The target was a methionyl-tRNA formyltransferase-like protein from Pseudomonadota.

Target sequence: MDQFDETLRKATANLKENYFQLPIAGSEKVTYRERVYCYELYHQMRVHWPKESMYSLCGEIDKGGHPLVRGNGLDNLKPDFLVHVPGTMDENYLVMEVKPGNCSSKGIAKDIETLNAFVQHANYQRAILLIYGTTLDNLSKRVQNELQRANGEVEIWTHNTCLFSASREG

Starting nanobody (VHH), numbered sequentially along the chain: EVQLVESGGGLVQAGGSLRLSCAASGSILNALFIGWYRQAPGKQRVVVASIISDSILYYSNSVKGRFTISRDNAKNTVYLQMNSLKPEDTAVYYCWLYRVGRGDYWGQGTQVTVSS

Predicted starting complex, target first:
Amino acid sequence: MDQFDETLRKATANLKENYFQLPIAGSEKVTYRERVYCYELYHQMRVHWPKESMYSLCGEIDKGGHPLVRGNGLDNLKPDFLVHVPGTMDENYLVMEVKPGNCSSKGIAKDIETLNAFVQHANYQRAILLIYGTTLDNLSKRVQNELQRANGEVEIWTHNTCLFSASREG
Amino acid sequence: EVQLVESGGGLVQAGGSLRLSCAASGSILNALFIGWYRQAPGKQRVVVASIISDSILYYSNSVKGRFTISRDNAKNTVYLQMNSLKPEDTAVYYCWLYRVGRGDYWGQGTQVTVSS
Repeated sequence: MDQFDETLRKATANLKENYFQLPIAGSEKVTYRERVYCYELYHQMRVHWPKESMYSLCGEIDKGGHPLVRGNGLDNLKPDFLVHVPGTMDENYLVMEVKPGNCSSKGIAKDIETLNAFVQHANYQRAILLIYGTTLDNLSKRVQNELQRANGEVEIWTHNTCLFSASREG
Repeated sequence: EVQLVESGGGLVQAGGSLRLSCAASGSILNALFIGWYRQAPGKQRVVVASIISDSILYYSNSVKGRFTISRDNAKNTVYLQMNSLKPEDTAVYYCWLYRVGRGDYWGQGTQVTVSS
């Protein structure tokens, strides 16, 4: 069992229901809050991070720090998670993007392109797209088609509900 | 469309320093990656240093501690400060930029020759 895979399974198993969706004040609707899921996932991964690991986990914490970002077109240039040894291209282990279960095919395609670019141009060994709050079969056909186009260079993981851990598809 | 133009290459003795510049014809703010590759004679083009997602700095092991990448967003310019140069640093150095949805943009290259 890969140490990262074990850590991801443990971390996702500890994500409570309120981190998948948040109630909207004055409404019975709930909504996916990707940032809330990712913050708790980062916390749980840090809690379960192997003490002997040479790799650092970098989360989404710096995403909004550049003052020249002019709204949504420049948001999210950083992937949600990186696992690497800072300052070298030779120790880049993993890049991961996270999407909620109501993701669009365009958002998926953008994330897959970003993940492939990290593998291809930044020497990352692994790329993961983690989709939470759904199963693979419950995604729209358009999203399923985008995931199929990832063609094995991007690992697809799903995290259905808080009762389960994330698991790798296919 | 972005055009990239390198400058600052040349001949230098081992132990010396050079500073490469890359001027971009348009904004570099939307680049997922921006940085420098090099190609030694008979070798493949390989990454030297890059700025990832506007803030994460990466260096190949062969240049770590000797080279420093930086950028000036107002001037749409990226720099490579090369110190403690060695003969094995001899290569054509290419400025490179990657934009999601657009792909790679490459400069024409600038020659760096390090004599022993």

All structures and effects on binding were predicted by computation, not measured.

Variant Asp54Val/Ser55Leu/Tyr58Phe/Asp104Leu was predicted to behave as a poorer binder than the starting design. Binder Tyr58 had hydrogen-bonded to target His84 and Tyr124, whereas the other replaced residues only grazed the target. Phenylalanine lacks the hydroxyl for those bonds, but the variant could not be placed reliably, and no single substitution could be blamed.

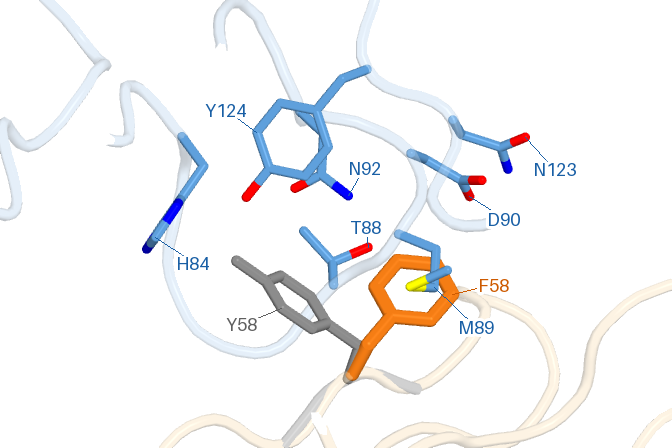
Tyr58Phe overlaid on the earlier pose, with the old side chain gray, the new one orange and target residues, including His84, Met89 and Tyr124, blue. Dashes in these pictures mark polar contacts in a single prediction; the text follows the consensus of the predictions, so the two can differ.

The sequence containing Phe33Val and Tyr98Arg was predicted to bind more loosely. Both original rings had rested against target Ala117 and His121, with binder Phe33 also reaching target Phe118 and Ala122. No dependable complex emerged, possibly because a small branched residue and a flexible cation covered this helical surface poorly.

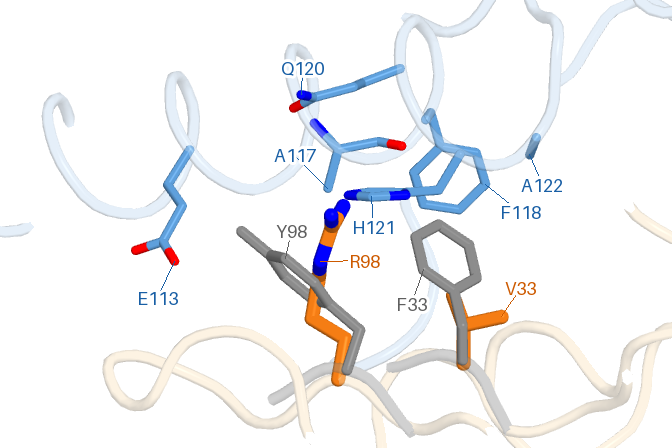
Phe33Val and Tyr98Arg overlaid on the earlier pose, near target Ala117, Phe118 and His121.

For Leu29Phe with Ser53Asn, computed binding was lower. Binder Ser53 had hydrogen-bonded to the backbone of target Leu77 and lain against Lys78, while binder Leu29 only brushed the target. Both replacements added bulk, but the resulting geometry was too uncertain to show whether crowding was responsible.

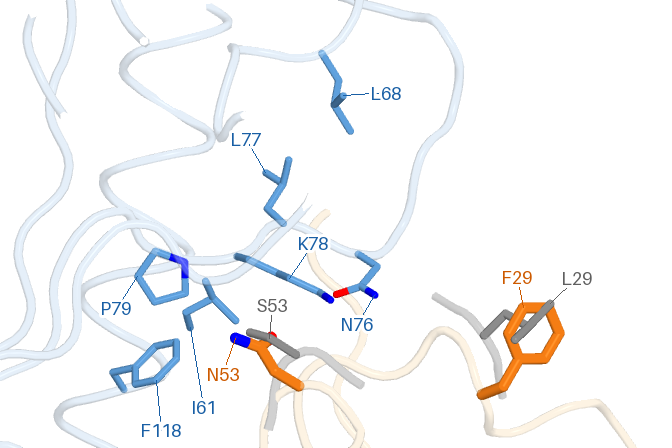
Leu29Phe and Ser53Asn near target Leu77 and Lys78.

Applied to this binder, Tyr59Met was predicted to be neutral for binding. The main-chain hydrogen bond from binder residue 59 to target Met89 gave way to a marginal contact, while binder Leu29 gained packing against target Leu74. These changes may have offset each other, and the substitution was not retained.

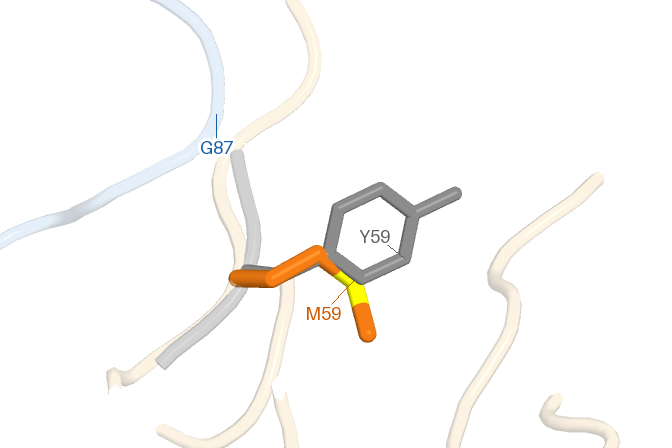
Tyr59Met beside target Gly87.

Variant Leu32Ile was modelled as equivalent in binding to the current lead, still the starting design. Isoleucine preserved the contacts with target Thr114 and Phe118 and added Leu77, but binder Asn61 lost its packing against target Asp90. Either aliphatic isomer appeared acceptable here, and leucine was kept.

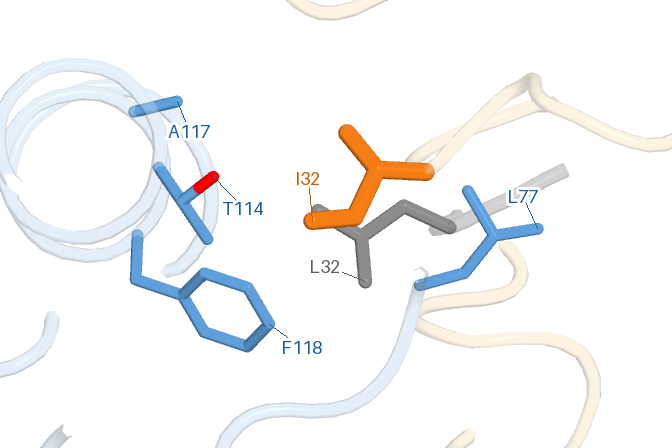
Leu32Ile among target Leu77, Thr114 and Phe118.

The sequence containing Phe33Trp bound more loosely in the prediction. Phenylalanine had fitted against target Ala117, Phe118, His121 and Ala122, and the variant had no well-defined placement. Because tryptophan is also aromatic, the result suggested a limit on ring size or shape at this site.

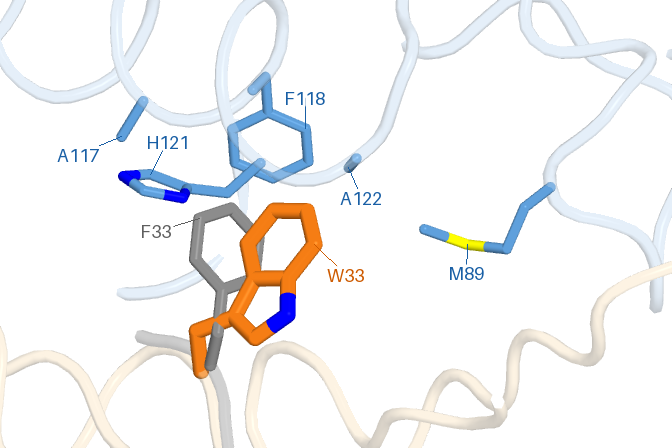
Phe33Trp overlaid on the earlier pose, near target Ala117, Phe118 and His121.

For Phe33Trp/Ser55Thr/Tyr58Leu/Arg102Ser, predicted binding was lower. Binder Ser55 and Arg102 had been peripheral, whereas leucine at position 58 removed the hydroxyl that bonded to target His84 and Tyr124. No reliable arrangement was found. Phe33Trp had been unfavorable alone and might have sufficed to explain the decline.

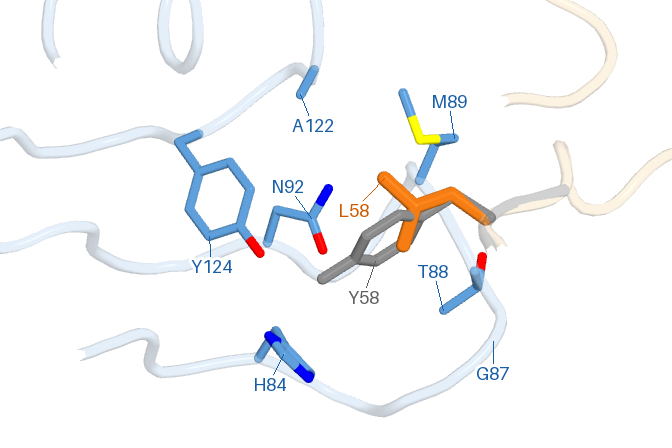
Tyr58Leu overlaid on the earlier pose, near target His84, Met89 and Tyr124.

Introduced alone, Tyr98Asn was predicted to be detrimental to binding. This CDR3 tyrosine had hydrogen-bonded to target Glu113 and covered Ala117 and His121. The new contacts could not be established, but a short polar amide probably lacked the reach and broad packing surface of the ring.

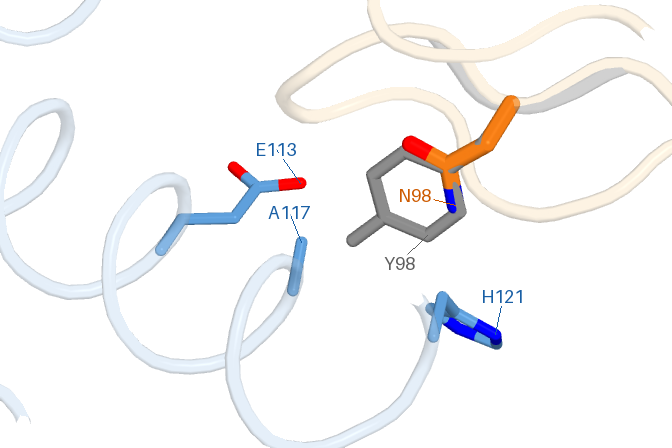
Tyr98Asn overlaid on the earlier pose, near target Glu113, Ala117 and His121.

Variant Ser53Asp/Asp104Glu behaved computationally as a compromised binder. Binder Ser53 had adjoined target Leu77 and Lys78, and binder Asp104 had only skimmed target His121. A nearby lysine might seem to invite aspartate, but desolvating a carboxylate beside the target backbone could outweigh that attraction. With paired substitutions and no trustworthy structure, this remained conjecture.

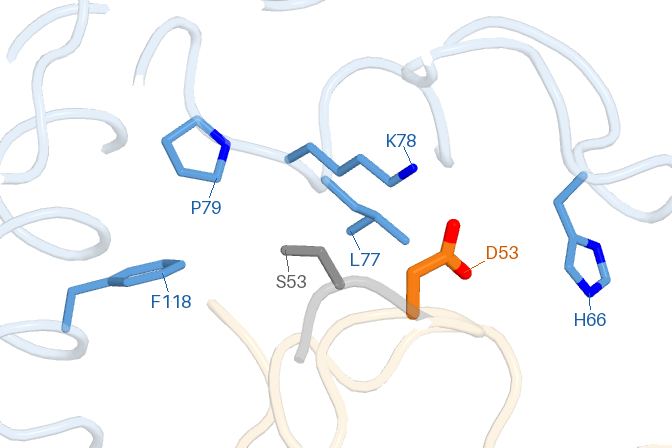
Ser53Asp overlaid on the earlier pose, near target Leu77 and Lys78.

The sequence containing Ile56Tyr and Tyr98Gln was expected to bind less tightly. Binder Ile56 had scarcely met target Leu82, whereas the second substitution again removed the ring lying on target Ala117 and His121. The binding geometry was unresolved, although the result was consistent with an amide being a poor replacement for that ring.

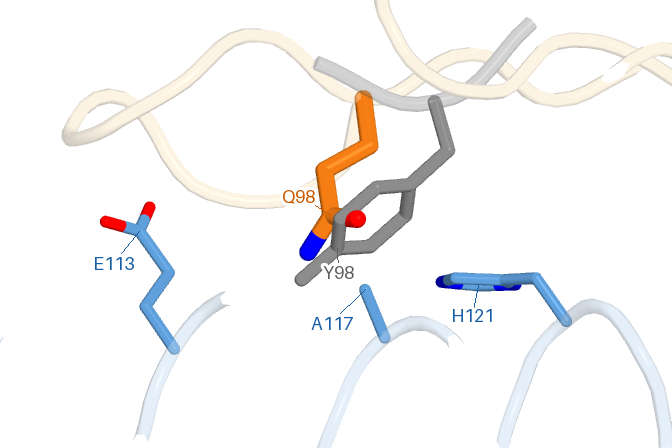
Tyr98Gln near target Glu113, Ala117 and His121.

For Asp54Gly, predicted binding was higher, and this variant became the current lead. The CDR2 aspartate had lightly touched target Lys78, and glycine made similarly faint contact with Leu74 and Leu77. These contacts did not explain the gain, which may have come from removing a charge or freeing the loop backbone.

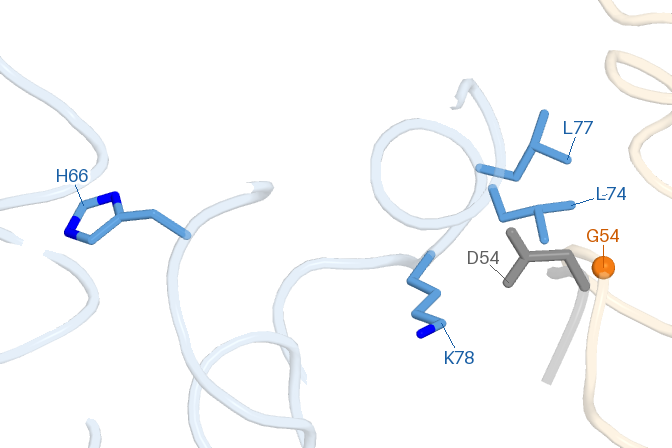
Asp54Gly near target Leu74, Leu77 and Lys78.

Applied to the current lead, Leu32Tyr/Ile56Glu/Tyr58Leu/Tyr98Arg was predicted to be strongly detrimental to binding. In the lead, binder Ile56 and Tyr58 now both leaned on target Met89, binder Leu32 met target Leu77, Thr114 and Phe118, and binder Tyr98 engaged target Glu113 and Ala117. The variant could not be positioned with confidence. Introducing charges at packing positions was a plausible cause, though no substitution was isolated.

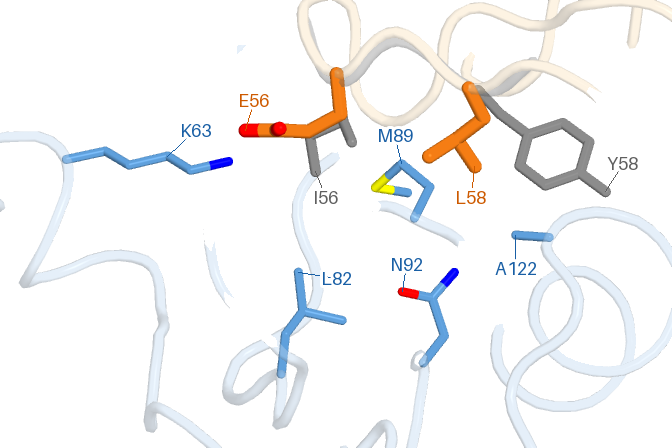
Ile56Glu and Tyr58Leu overlaid on the earlier pose, near target Leu82, Met89 and Asn92.

Variant Tyr58Met/Tyr59Met was predicted to behave as an improved binder, and both substitutions were carried forward. Where Tyr58 had packed only against target Met89, binder Met58 also lay along target His84, Gly87 and Thr88. Binder residue 59 went from grazing target Asp90 to forming main-chain hydrogen bonds with target Gly87 and Met89. Binder Ser50 also gained contact with target Met89, and binder Asn61 a backbone hydrogen bond to target Asp90.

A flexible, unbranched side chain may have let the two backbones settle together. The earlier neutrality of Tyr59Met pointed toward position 58 or the combination, although that comparison preceded Asp54Gly.

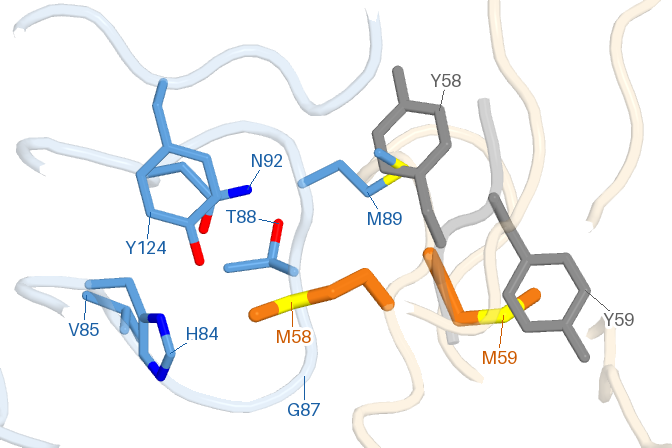
Tyr58Met and Tyr59Met beside target His84, Gly87, Thr88 and Met89.

The sequence containing Ser53Asn and Met58Tyr was predicted to bind far more loosely than the current lead. It enlarged the residue beside target Leu77 and Lys78 and restored a rigid ring where methionine had followed the target loop around Met89. Either could have disturbed the fit of CDR2, but no credible complex was available to distinguish them.

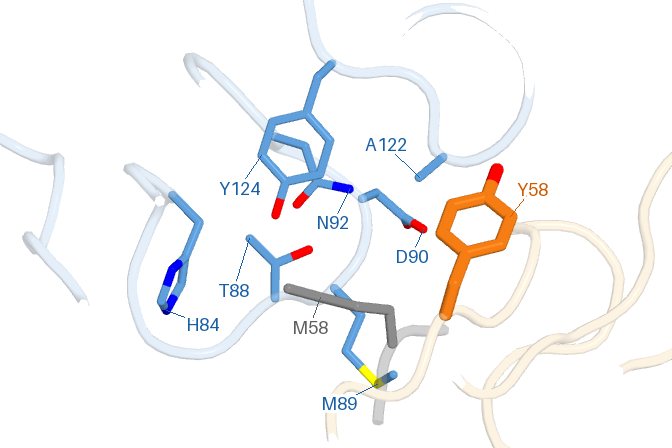
Met58Tyr near target His84, Thr88 and Met89.

For Ser53Ala/Met58Tyr/Tyr98His/Asp104Asn, computed binding was much lower. The variant gave up the serine hydroxyl bonded to target Leu77, the methionine lying along the target loop and the tyrosine covering target Ala117 and His121. Binder Asp104 had been marginal. Placement was uncertain, and the loss could not be divided among the substitutions.

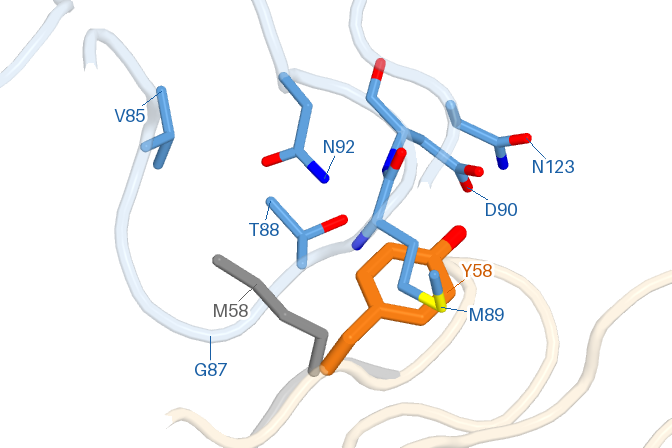
Met58Tyr overlaid on the earlier pose, near target Gly87, Thr88 and Met89.

Applied together, Leu29Asp and Ile52Leu were predicted to be neutral for binding and were not retained. Binder residue 29 lost its packing against target Leu74, and binder residue 52 shifted from target Phe118 to Ala122. Binder Ser50 lost its packing with target Met89, and the backbone hydrogen bonds from binder Met59 to target Gly87 and binder Asn61 to target Asp90 disappeared. The contacts did not explain why these losses were tolerated.

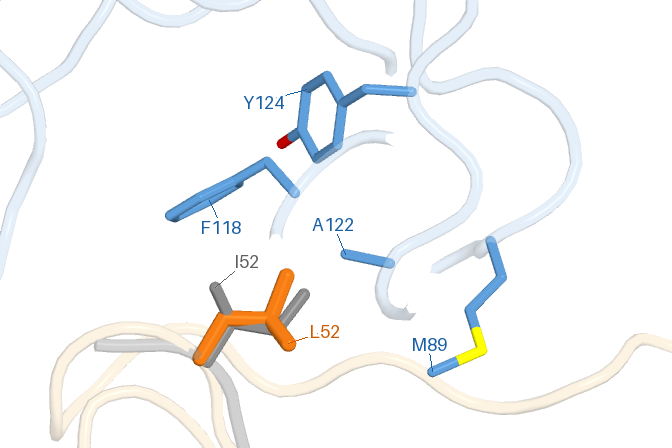
Ile52Leu among target Met89, Phe118 and Ala122.

Variant Val100Leu behaved as a stronger binder in the prediction and became the current lead. The CDR3 valine had contacted target Lys110 and Glu113, whereas leucine lay against Glu113 and Thr114, and binder Leu32 gained contact with target Leu77. The longer side chain probably fitted the helix better. Binder Tyr98 lost its hydrogen bond to target Glu113, suggesting that its ring mattered more than that bond.

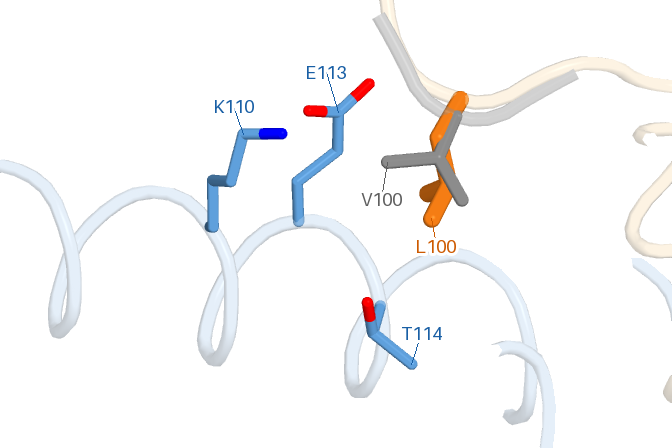
Val100Leu beside target Lys110, Glu113 and Thr114.

The sequence containing Ser53Ala/Ile56Leu/Leu57Phe/Asp104Ser was predicted to bind more tightly, and all four substitutions were kept. Binder Ala53 stayed against target Leu77 and Lys78 without the serine hydrogen bond. Binder Leu56 packed against target Lys78 and His84, where isoleucine had only brushed Leu82, and binder Ile52 gained contact with target Met89. Binder residues 57 and 104 remained peripheral.

Broader nonpolar packing by CDR2 was a plausible explanation, although no substitution could be credited individually. The hydroxyl at position 53 was dispensable in this setting, so small size may have been the more important property.

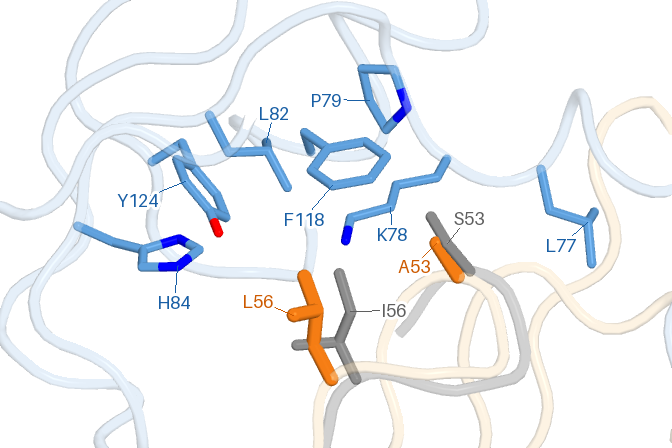
Ser53Ala and Ile56Leu near target Leu77, Lys78, Leu82 and His84.

This last variant was the best overall, with a confidently modelled interface and far better predicted binding than the starting design. It carried Ser53Ala, Asp54Gly, Ile56Leu, Leu57Phe, Tyr58Met, Tyr59Met, Val100Leu and Asp104Ser.

Final sequence: EVQLVESGGGLVQAGGSLRLSCAASGSILNALFIGWYRQAPGKQRVVVASIIAGSLFMMSNSVKGRFTISRDNAKNTVYLQMNSLKPEDTAVYYCWLYRLGRGSYWGQGTQVTVSS

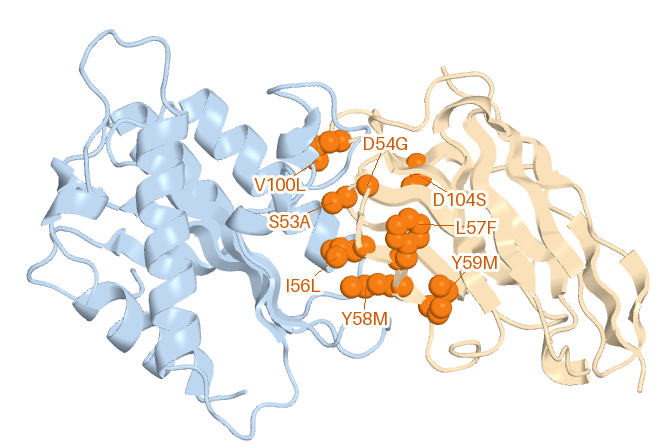
The final complex, with the target pale blue, the binder pale orange and side chains that differ from the start shown as orange spheres.

The predictions favored closely fitted, largely nonpolar side chains supported by backbone hydrogen bonds. On the mostly helical target surface from Glu113 to Ala122, they favored binder Phe33 and Tyr98 as aromatic contacts, leucine or isoleucine at position 32 and leucine at 100. Binder Trp96 and Gly101 also engaged this surface but were never varied.

Along the target segment from His84 to Asp90, they favored methionines at binder positions 58 and 59, the first packing through its side chain and the second pairing through its backbone. Binder Val47, Ser50 and Ile52 surrounded target Met89, and binder Asn61 hydrogen-bonded to target Thr88 and Asp90. Near target Leu77 and Lys78, the preferred binder had a small residue at 53, glycine at 54 and leucine at 56.

The clearest binder changes to avoid were tryptophan at 33 and asparagine at 98, each unfavorable alone. Other replacements of Tyr98, asparagine or aspartate at 53, and a return to tyrosine at 58 were also disfavored, though only tested alongside other substitutions.